The surface we are looking at runs from a loop and a short strand across the side of a neighbouring helix rich in acidic residues. It belongs to the IIB subunit of a PTS fructose transporter from Bacillaceae, and a nanobody covers it with its three CDR loops.

Here is the target: MKQFKVLSICGSGTVTSTMVAEKVKEEMALRGISLTTNTGKPTEALSLAQTGQYDVVVHTSPLPEGDYGIPRISSISCLTGIGEEEFFDEVEETLKSLS

And here is the starting nanobody: QVQLVESGGGLVQAGDSLRLSCAASGRISIVLIFAWFRQAPGKEREFVAAIGWRRGRTYYADSVRGRFTISKDNAKNTVNLRMNSLKSEDTAIYYCAATSDYDLGGIGRESLYDYWGQGTQVTVSS

In silico complex, binder last:
Amino acid sequence: MKQFKVLSICGSGTVTSTMVAEKVKEEMALRGISLTTNTGKPTEALSLAQTGQYDVVVHTSPLPEGDYGIPRISSISCLTGIGEEEFFDEVEETLKSLS
Amino acid sequence: QVQLVESGGGLVQAGDSLRLSCAASGRISIVLIFAWFRQAPGKEREFVAAIGWRRGRTYYADSVRGRFTISKDNAKNTVNLRMNSLKSEDTAIYYCAATSDYDLGGIGRESLYDYWGQGTQVTVSS
């Protein structure tokens, strides 16, 4: 099983982006998908995505415009508790499509 | 780079149906949402409908819900818009759009979409 790399972006700080990253890692593990996570700020999201080190960006805040070269998925549902299943389903299907 | 080409536009009478198609090519693997927008003369471009590329969930503007149906064919890399019960108010240039950002809160905003077609004219006469 390929281990994916996910970038978690939040505008409000490291605590929120780490919490989202942990939720994604745990839920994907339950679905048989192994991943590692890093966190970042919206202002560094484009440059981090362009390094080629990540497969997907998850984000709770708007991202700067630009060519990210990888999928981005809003993770706001992890904060609100509304629509988390839809979010995790989309992350799962996106990662599987990269295999 | 993703390229989008719309087709199927034309002149129809009120009450008729019409089917638009959007052919996508290039780096489709990163696209997560396809949408249709439309722009009537003298107006801002407005959201019509969207579809999630992998799981097929659909979303509609209130003005077209019940009359228009968005669908997809992943094998052909196409997205379609079937427009039933057309009204003169539906006259517009229809644009296919796509994004690699799966953000349902922003699904109706132009700024979510990274890639745009050139548009196809739909004219509904009374």
């Amino acid at each position: 099983m390929k281990q994916f790399k996910v970038l978690s972006i939040c505008g409000s700080g490291t605590v929120t982006s780490t919490m989202v990253a942990e939720k994604v890692k745990e839920e994907m593990a339950l679905r048989g998908i192994s991943l590692t996570t890093n966190t970042g700020k919206p202002t560094e999201a484009l440059s981090l995505a362009q390094t080629g080190q990540y497969d997907v960006v998850v984000h709770t805040s708007p991202l700067p415009e630009g060519d990210y070269g990888i999928p981005r998925i809003s993770s706001i549902s992890c904060l609100t508790g509304i629509g988390e299943e839809e979010f995790f389903d989309e992350v799962e299907e996106t990662l599987k499509s990269l295999s | 780079q993703v390229q989008l080409v719309e087709s199927g536009g034309g002149l129809v009478q009120a009450g008729d149906s019409l089917r638009l198609s959007c052919a996508a090519s290039g780096r489709i693997s990163i696209v997560l949402i396809f949408a249709w927008f439309r722009q009537a003369p003298g107006k801002e471009r407005e959201f019509v409908a969207a579809i999630g590329w992998r799981r097929g969930r659909t979303y509609y503007a209130d003005s077209v819900r019940g009359r228009f149906t968005i669908s997809k064919d992943n094998a052909k890399n196409t997205v379609n818009l079937r427009m039933n019960s057309l009204k003169s108010e539906d006259t517009a240039i229809y644009y296919c759009a796509a994004t690699s950002d799966y953000d349902l809160g922003g699904i109706g905003r132009e700024s979510l979409y990274d890639y745009w077609g050139q548009g196809t004219q739909v004219t509904v006469s009374s």

Numbering runs sequentially along each chain, with no antibody scheme. Every structure and every change in binding comes from a computational model of the interface, and nothing is measured. Each step mutates the nanobody and is compared with the parent, the best design so far.

## Step 1: S100F+Y102V

We begin in CDR3. Ser100 hydrogen-bonds to the target's Arg72, while Tyr102 pairs its backbone with Arg72 and Ser74 and reaches Ile73, Glu86 and Glu90. Replacing both gives a large predicted loss, with no reliable placement of the nanobody. Either added bulk or the missing ring could disturb the backbone pairing.

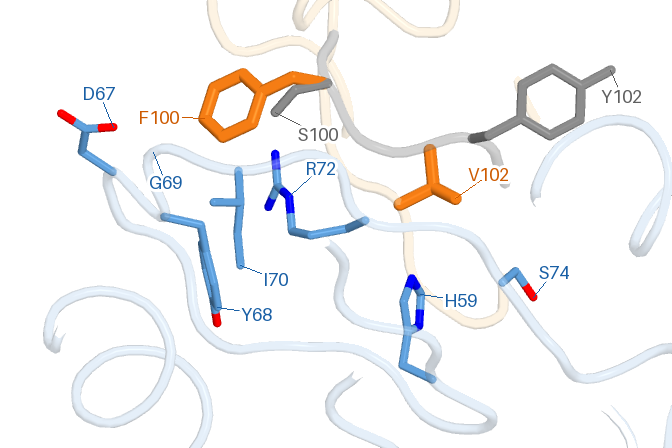
S100F+Y102V overlaid on the parent's pose near the target's Arg72 and Ser74, with old side chains gray, new ones orange and target residues blue. Throughout, dashed lines are the polar contacts of just the one model drawn; the text follows the consensus of the predictions, so the two can differ.

## Step 2: R27L

Arg27, in CDR1, rests against the target's Gly69 and hydrogen-bonds to its backbone. With leucine here, the design is predicted to bind far worse, and its pose becomes uncertain. Leucine offers neither a side-chain hydrogen-bond donor nor a positive charge, which this loop probably needs.

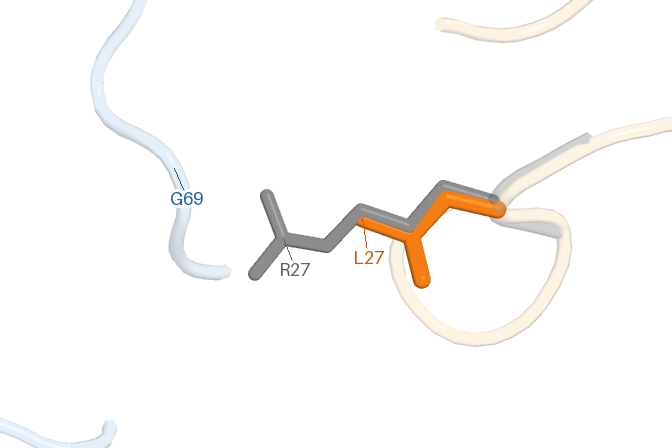
R27L overlaid on the parent's pose beside the target's Gly69.

## Step 3: D101Q

Asp101, in CDR3, hydrogen-bonds to the target's His59 and leans on Arg72. Glutamine is expected to enhance affinity, so this becomes the parent. Gln101 keeps the Arg72 contact but loses the His59 bond, so contacts don't explain the gain. Perhaps a neutral amide is easier to bury.

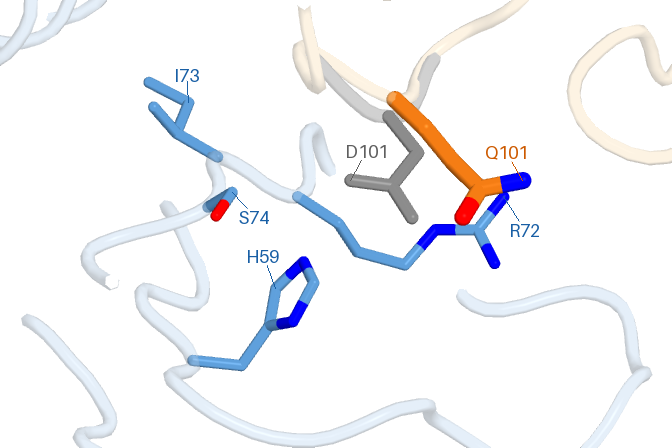
D101Q among the target's His59, Arg72, Ile73 and Ser74.

## Step 4: L32A+R57Y

Leu32, in CDR1, lies against the target's Pro71 and Ile73, and Arg57, in CDR2, forms a salt bridge with Glu86. Predicted affinity falls sharply, and no dependable pose emerges. Shrinking a hydrophobic contact and removing a charge pair could each be responsible.

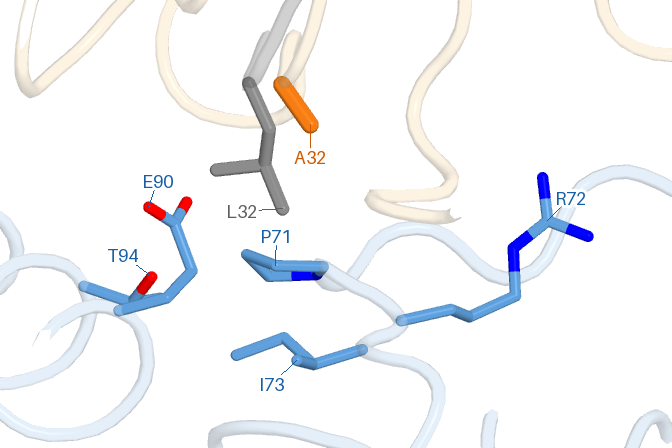
L32A facing the target's Pro71, Ile73 and Thr94.

## Step 5: R55S+D114F

Arg55, in CDR2, bridges to the target's Glu86 and Glu90 and touches Asp89 and Glu93. Asp114, in CDR3, pairs with the target's Arg72. The result is a large predicted loss and an unsettled pose. Neither replacement is charged, so the missing salt bridges are a likely cause.

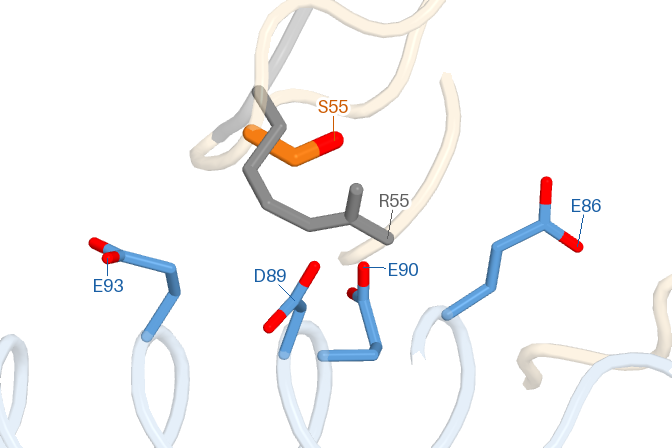
R55S beside the target's Glu86, Asp89, Glu90 and Glu93.

## Step 6: R57K

We return to Arg57 and its salt bridge with the target's Glu86. With lysine, predicted affinity is essentially unchanged, and the parent stays. Lys57 makes the same bridge, suggesting that either positive side chain serves.

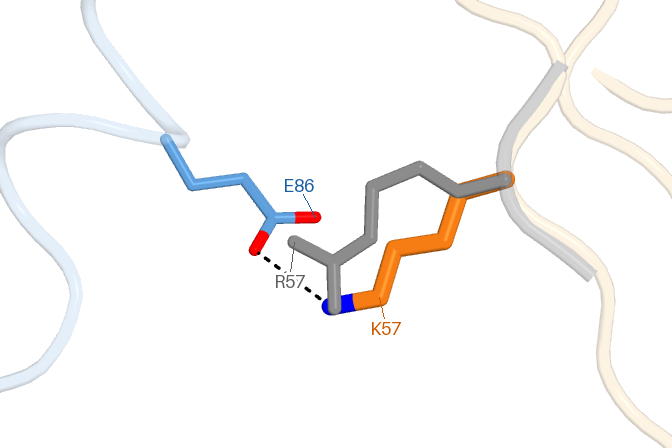
R57K next to the target's Glu86.

## Step 7: G105F+D114E

Both mutations are in CDR3, where Gly105 has no lasting contact and Asp114 pairs with the target's Arg72. Together they give a predicted gain, and we carry both forward. Phe105 settles against the target's Ile76 and Ile82, while Glu114 preserves the salt bridge. Covering those hydrophobic side chains is a plausible reason, though neither mutation is tested alone.

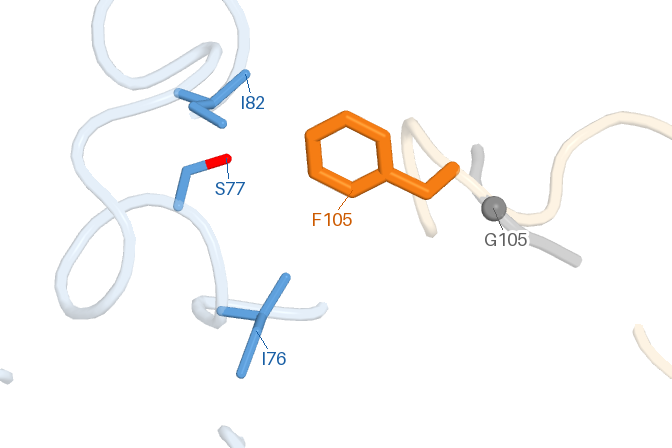
G105F by the target's Ile76, Ser77 and Ile82.

## Step 8: R27E+L32V

In CDR1, Arg27 hydrogen-bonds to the backbone of the target's Gly69, and Leu32 now touches Pro71, Ile73 and Thr94. This variant is predicted to bind much worse. Glu27 brings a negative charge near the target's Asp67, and Val32 reaches only Pro71, although the nanobody's Arg54 picks up Thr94. Repulsion and looser packing may both contribute.

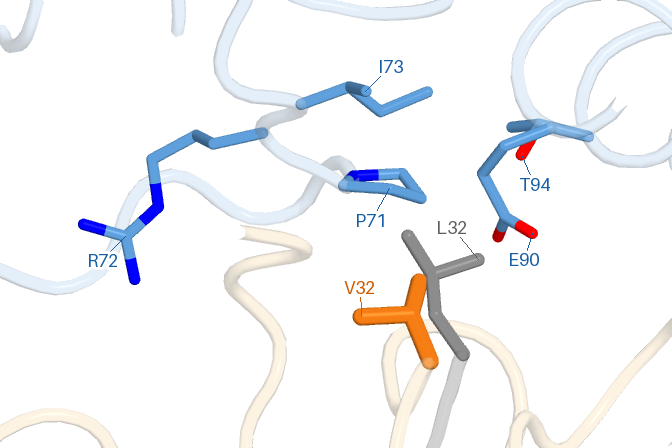
L32V opposite the target's Pro71, Ile73 and Thr94.

## Step 9: R55Y+S100D

Arg55 bridges to the target's Glu86 and Glu90, and Ser100 pairs its backbone with Arg72. These mutations are expected to reduce affinity greatly. Tyr55 hydrogen-bonds to Asp89 but cannot form the bridges, and the nanobody's Leu104 loses touch with Glu86. Asp100 keeps the backbone bond and adds a salt bridge to Arg72, which either fails to compensate or carries its own cost.

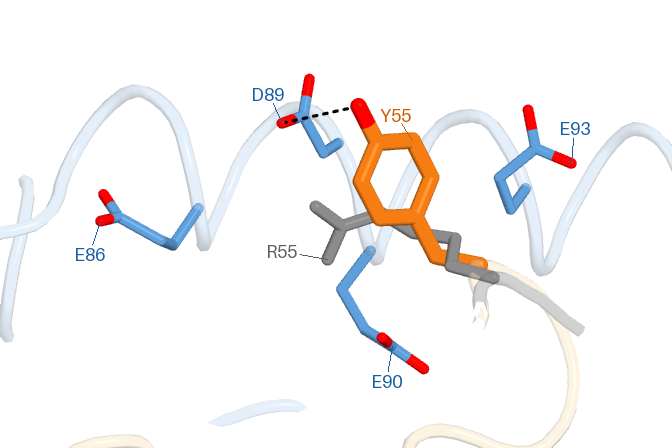
R55Y along the target's Glu86, Asp89, Glu90 and Glu93.

## Step 10: Y102N+D103T

Tyr102 runs alongside the target's strand, contacting Ile73 and Glu90, and its CDR3 neighbour Asp103 touches Ser74. Predicted affinity falls steeply, and the model cannot place the nanobody with confidence. Asparagine probably cannot fill the ring's space, though the threonine may also matter.

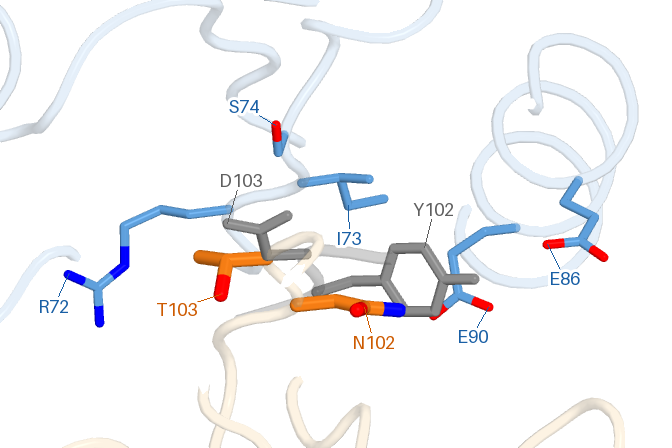
Y102N+D103T near the target's Arg72, Ile73, Ser74 and Glu90.

## Step 11: L32Q+Y102R

Leu32 and Tyr102 both contact the target's Ile73, with the leucine also on Pro71 and Thr94. We see a large predicted loss, without a trustworthy pose. Polar and charged replacements likely suit this hydrophobic patch poorly, even with Glu90 nearby.

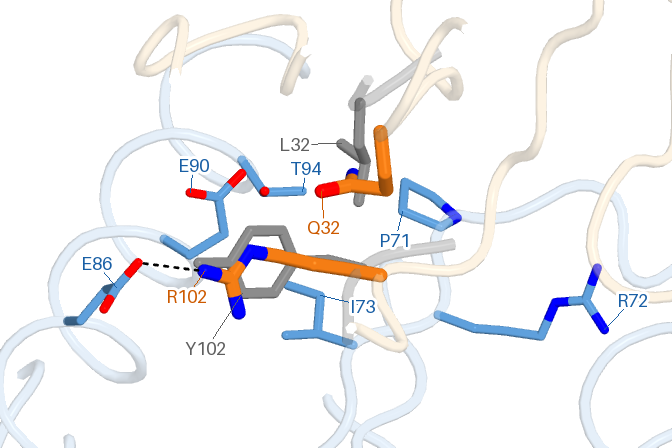
L32Q+Y102R around the target's Pro71, Ile73 and Glu90.

## Step 12: L32K+Y102L

The same residues over the target's Ile73 now become lysine and leucine. The design is predicted to bind far worse, and its position is again unresolved. Lysine could be costly to bury, and leucine, though hydrophobic, lacks tyrosine's flat ring.

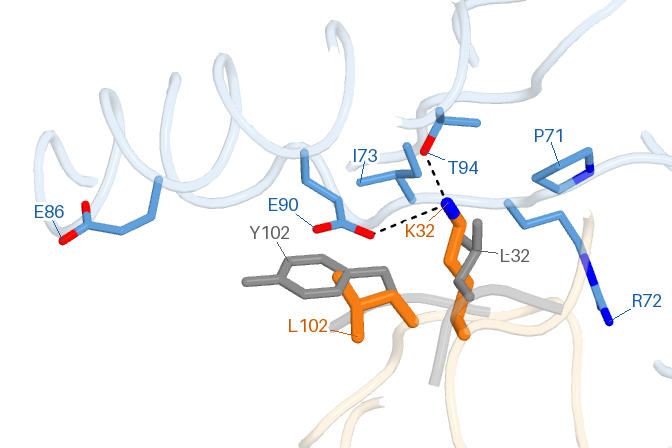
L32K+Y102L around the target's Pro71, Ile73 and Thr94.

## Step 13: R54K

Arg54, in CDR2, lies against Glu93 and Ser97 on the target's helix. Lysine leaves predicted affinity about level, so we keep the parent. Lys54 gives up Glu93 but hydrogen-bonds to Ser97, apparently an even trade.

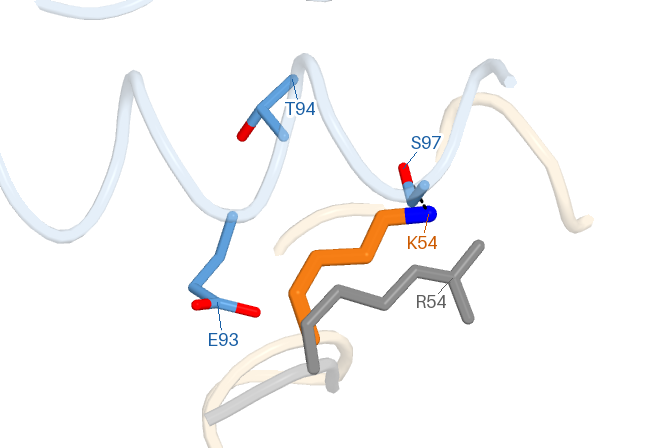
R54K beside the target's Glu93, Thr94 and Ser97.

## Step 14: R57K+S100A

Arg57 bridges to the target's Glu86, and Ser100 holds Arg72 through its backbone. The pair is predicted to bind better and becomes the parent. Both interactions survive, and the nanobody's Ile30 gains contact with Pro71. R57K was neutral in an earlier parent, which hints that alanine helps the fit, but S100A is never tested alone.

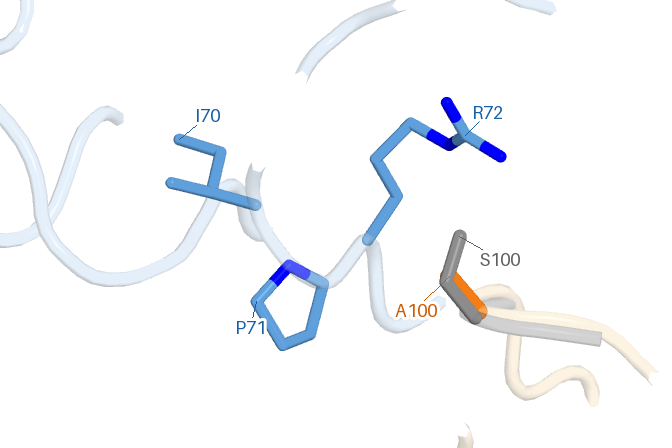
S100A near the target's Ile70, Pro71 and Arg72.

## Step 15: L32I+D103Y

Leu32 covers the target's Pro71, Ile73 and Thr94, while Asp103 touches Ser74. Here predicted affinity falls a long way. Ile32 trades Thr94 for Glu90, and the nanobody's Arg55 gains a bridge to Asp89. Tyr103 keeps Ser74 and reaches Ile76, which Phe105 loses. The rings may compete for that site, or isoleucine's branching may fit poorly.

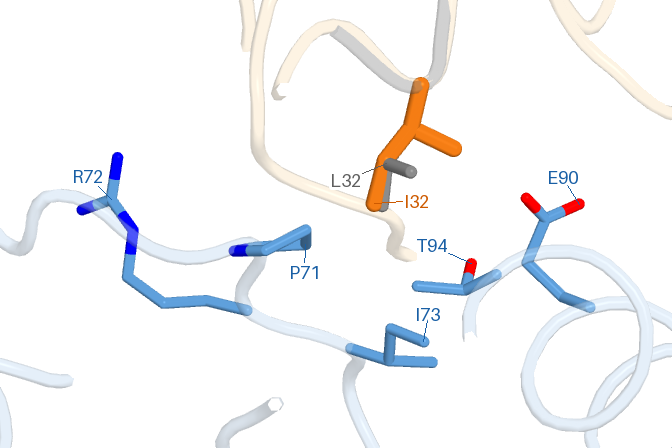
L32I against the target's Pro71, Ile73, Glu90 and Thr94.

## Step 16: I30F+L104A

Ile30, in CDR1, touches the target's Pro71, and Leu104, in CDR3, rests on Gly83 and Glu86. The change is expected to reduce affinity. Phe30 extends to Gly69 and Leu98, and the nanobody's Tyr102 hydrogen-bonds to Glu86, but Ala104 makes no lasting contact. Losing the leucine may outweigh those additions, or the new ring may itself be unfavorable.

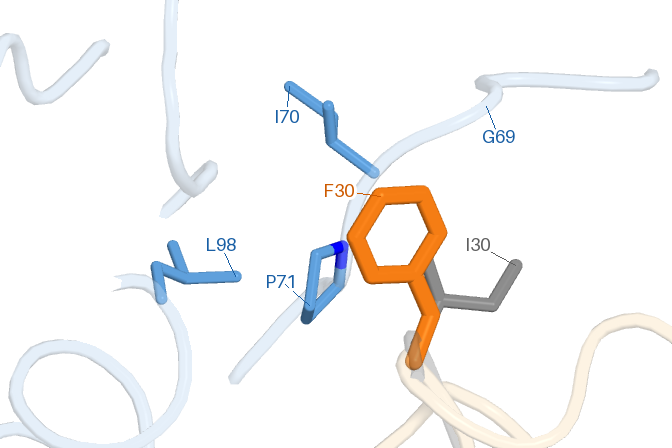
I30F among the target's Gly69, Pro71 and Leu98.

## What this target asks for

The best design comes from step 14 and carries R57K+S100A+D101Q+G105F+D114E. It is predicted to bind far better than the start, with a confidently modelled interface.

Its sequence is: QVQLVESGGGLVQAGDSLRLSCAASGRISIVLIFAWFRQAPGKEREFVAAIGWRRGKTYYADSVRGRFTISKDNAKNTVNLRMNSLKSEDTAIYYCAATAQYDLFGIGRESLYEYWGQGTQVTVSS

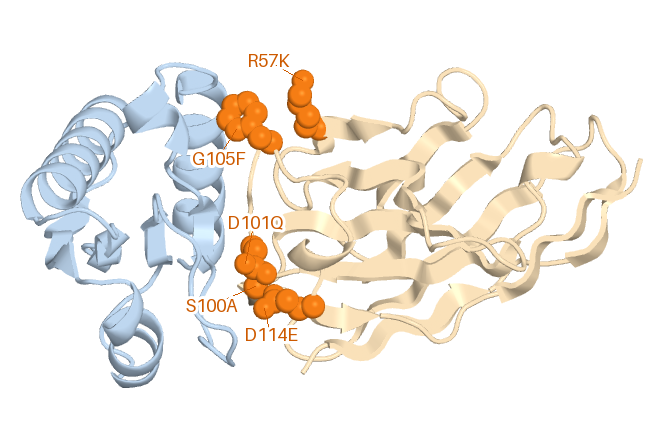
The final complex, with the target pale blue, the nanobody pale orange and side chains that differ from the start as orange spheres.

The predictions favor a CDR3 whose backbone pairs with the target's Arg72 and Ser74, with a small residue at 100 and glutamine at 101. They favor Tyr102 and Leu32 over the target's Ile73, Leu104 against Gly83 and Glu86, and Phe105 on Ile76 and Ile82.

Around this core, they favor complementary charges. The nanobody's Arg27 ends up paired with the target's Asp67, Arg55 with Glu86 and Glu90, and an acidic residue at 114 with Arg72. Positions 54 and 57, facing the acidic helix, accept arginine or lysine.

Avoid stripping those charges, putting an acid near the target's Asp67, or replacing the nanobody's Leu32 or Tyr102. Most of these warnings rest on paired mutations, so the individual blame remains uncertain.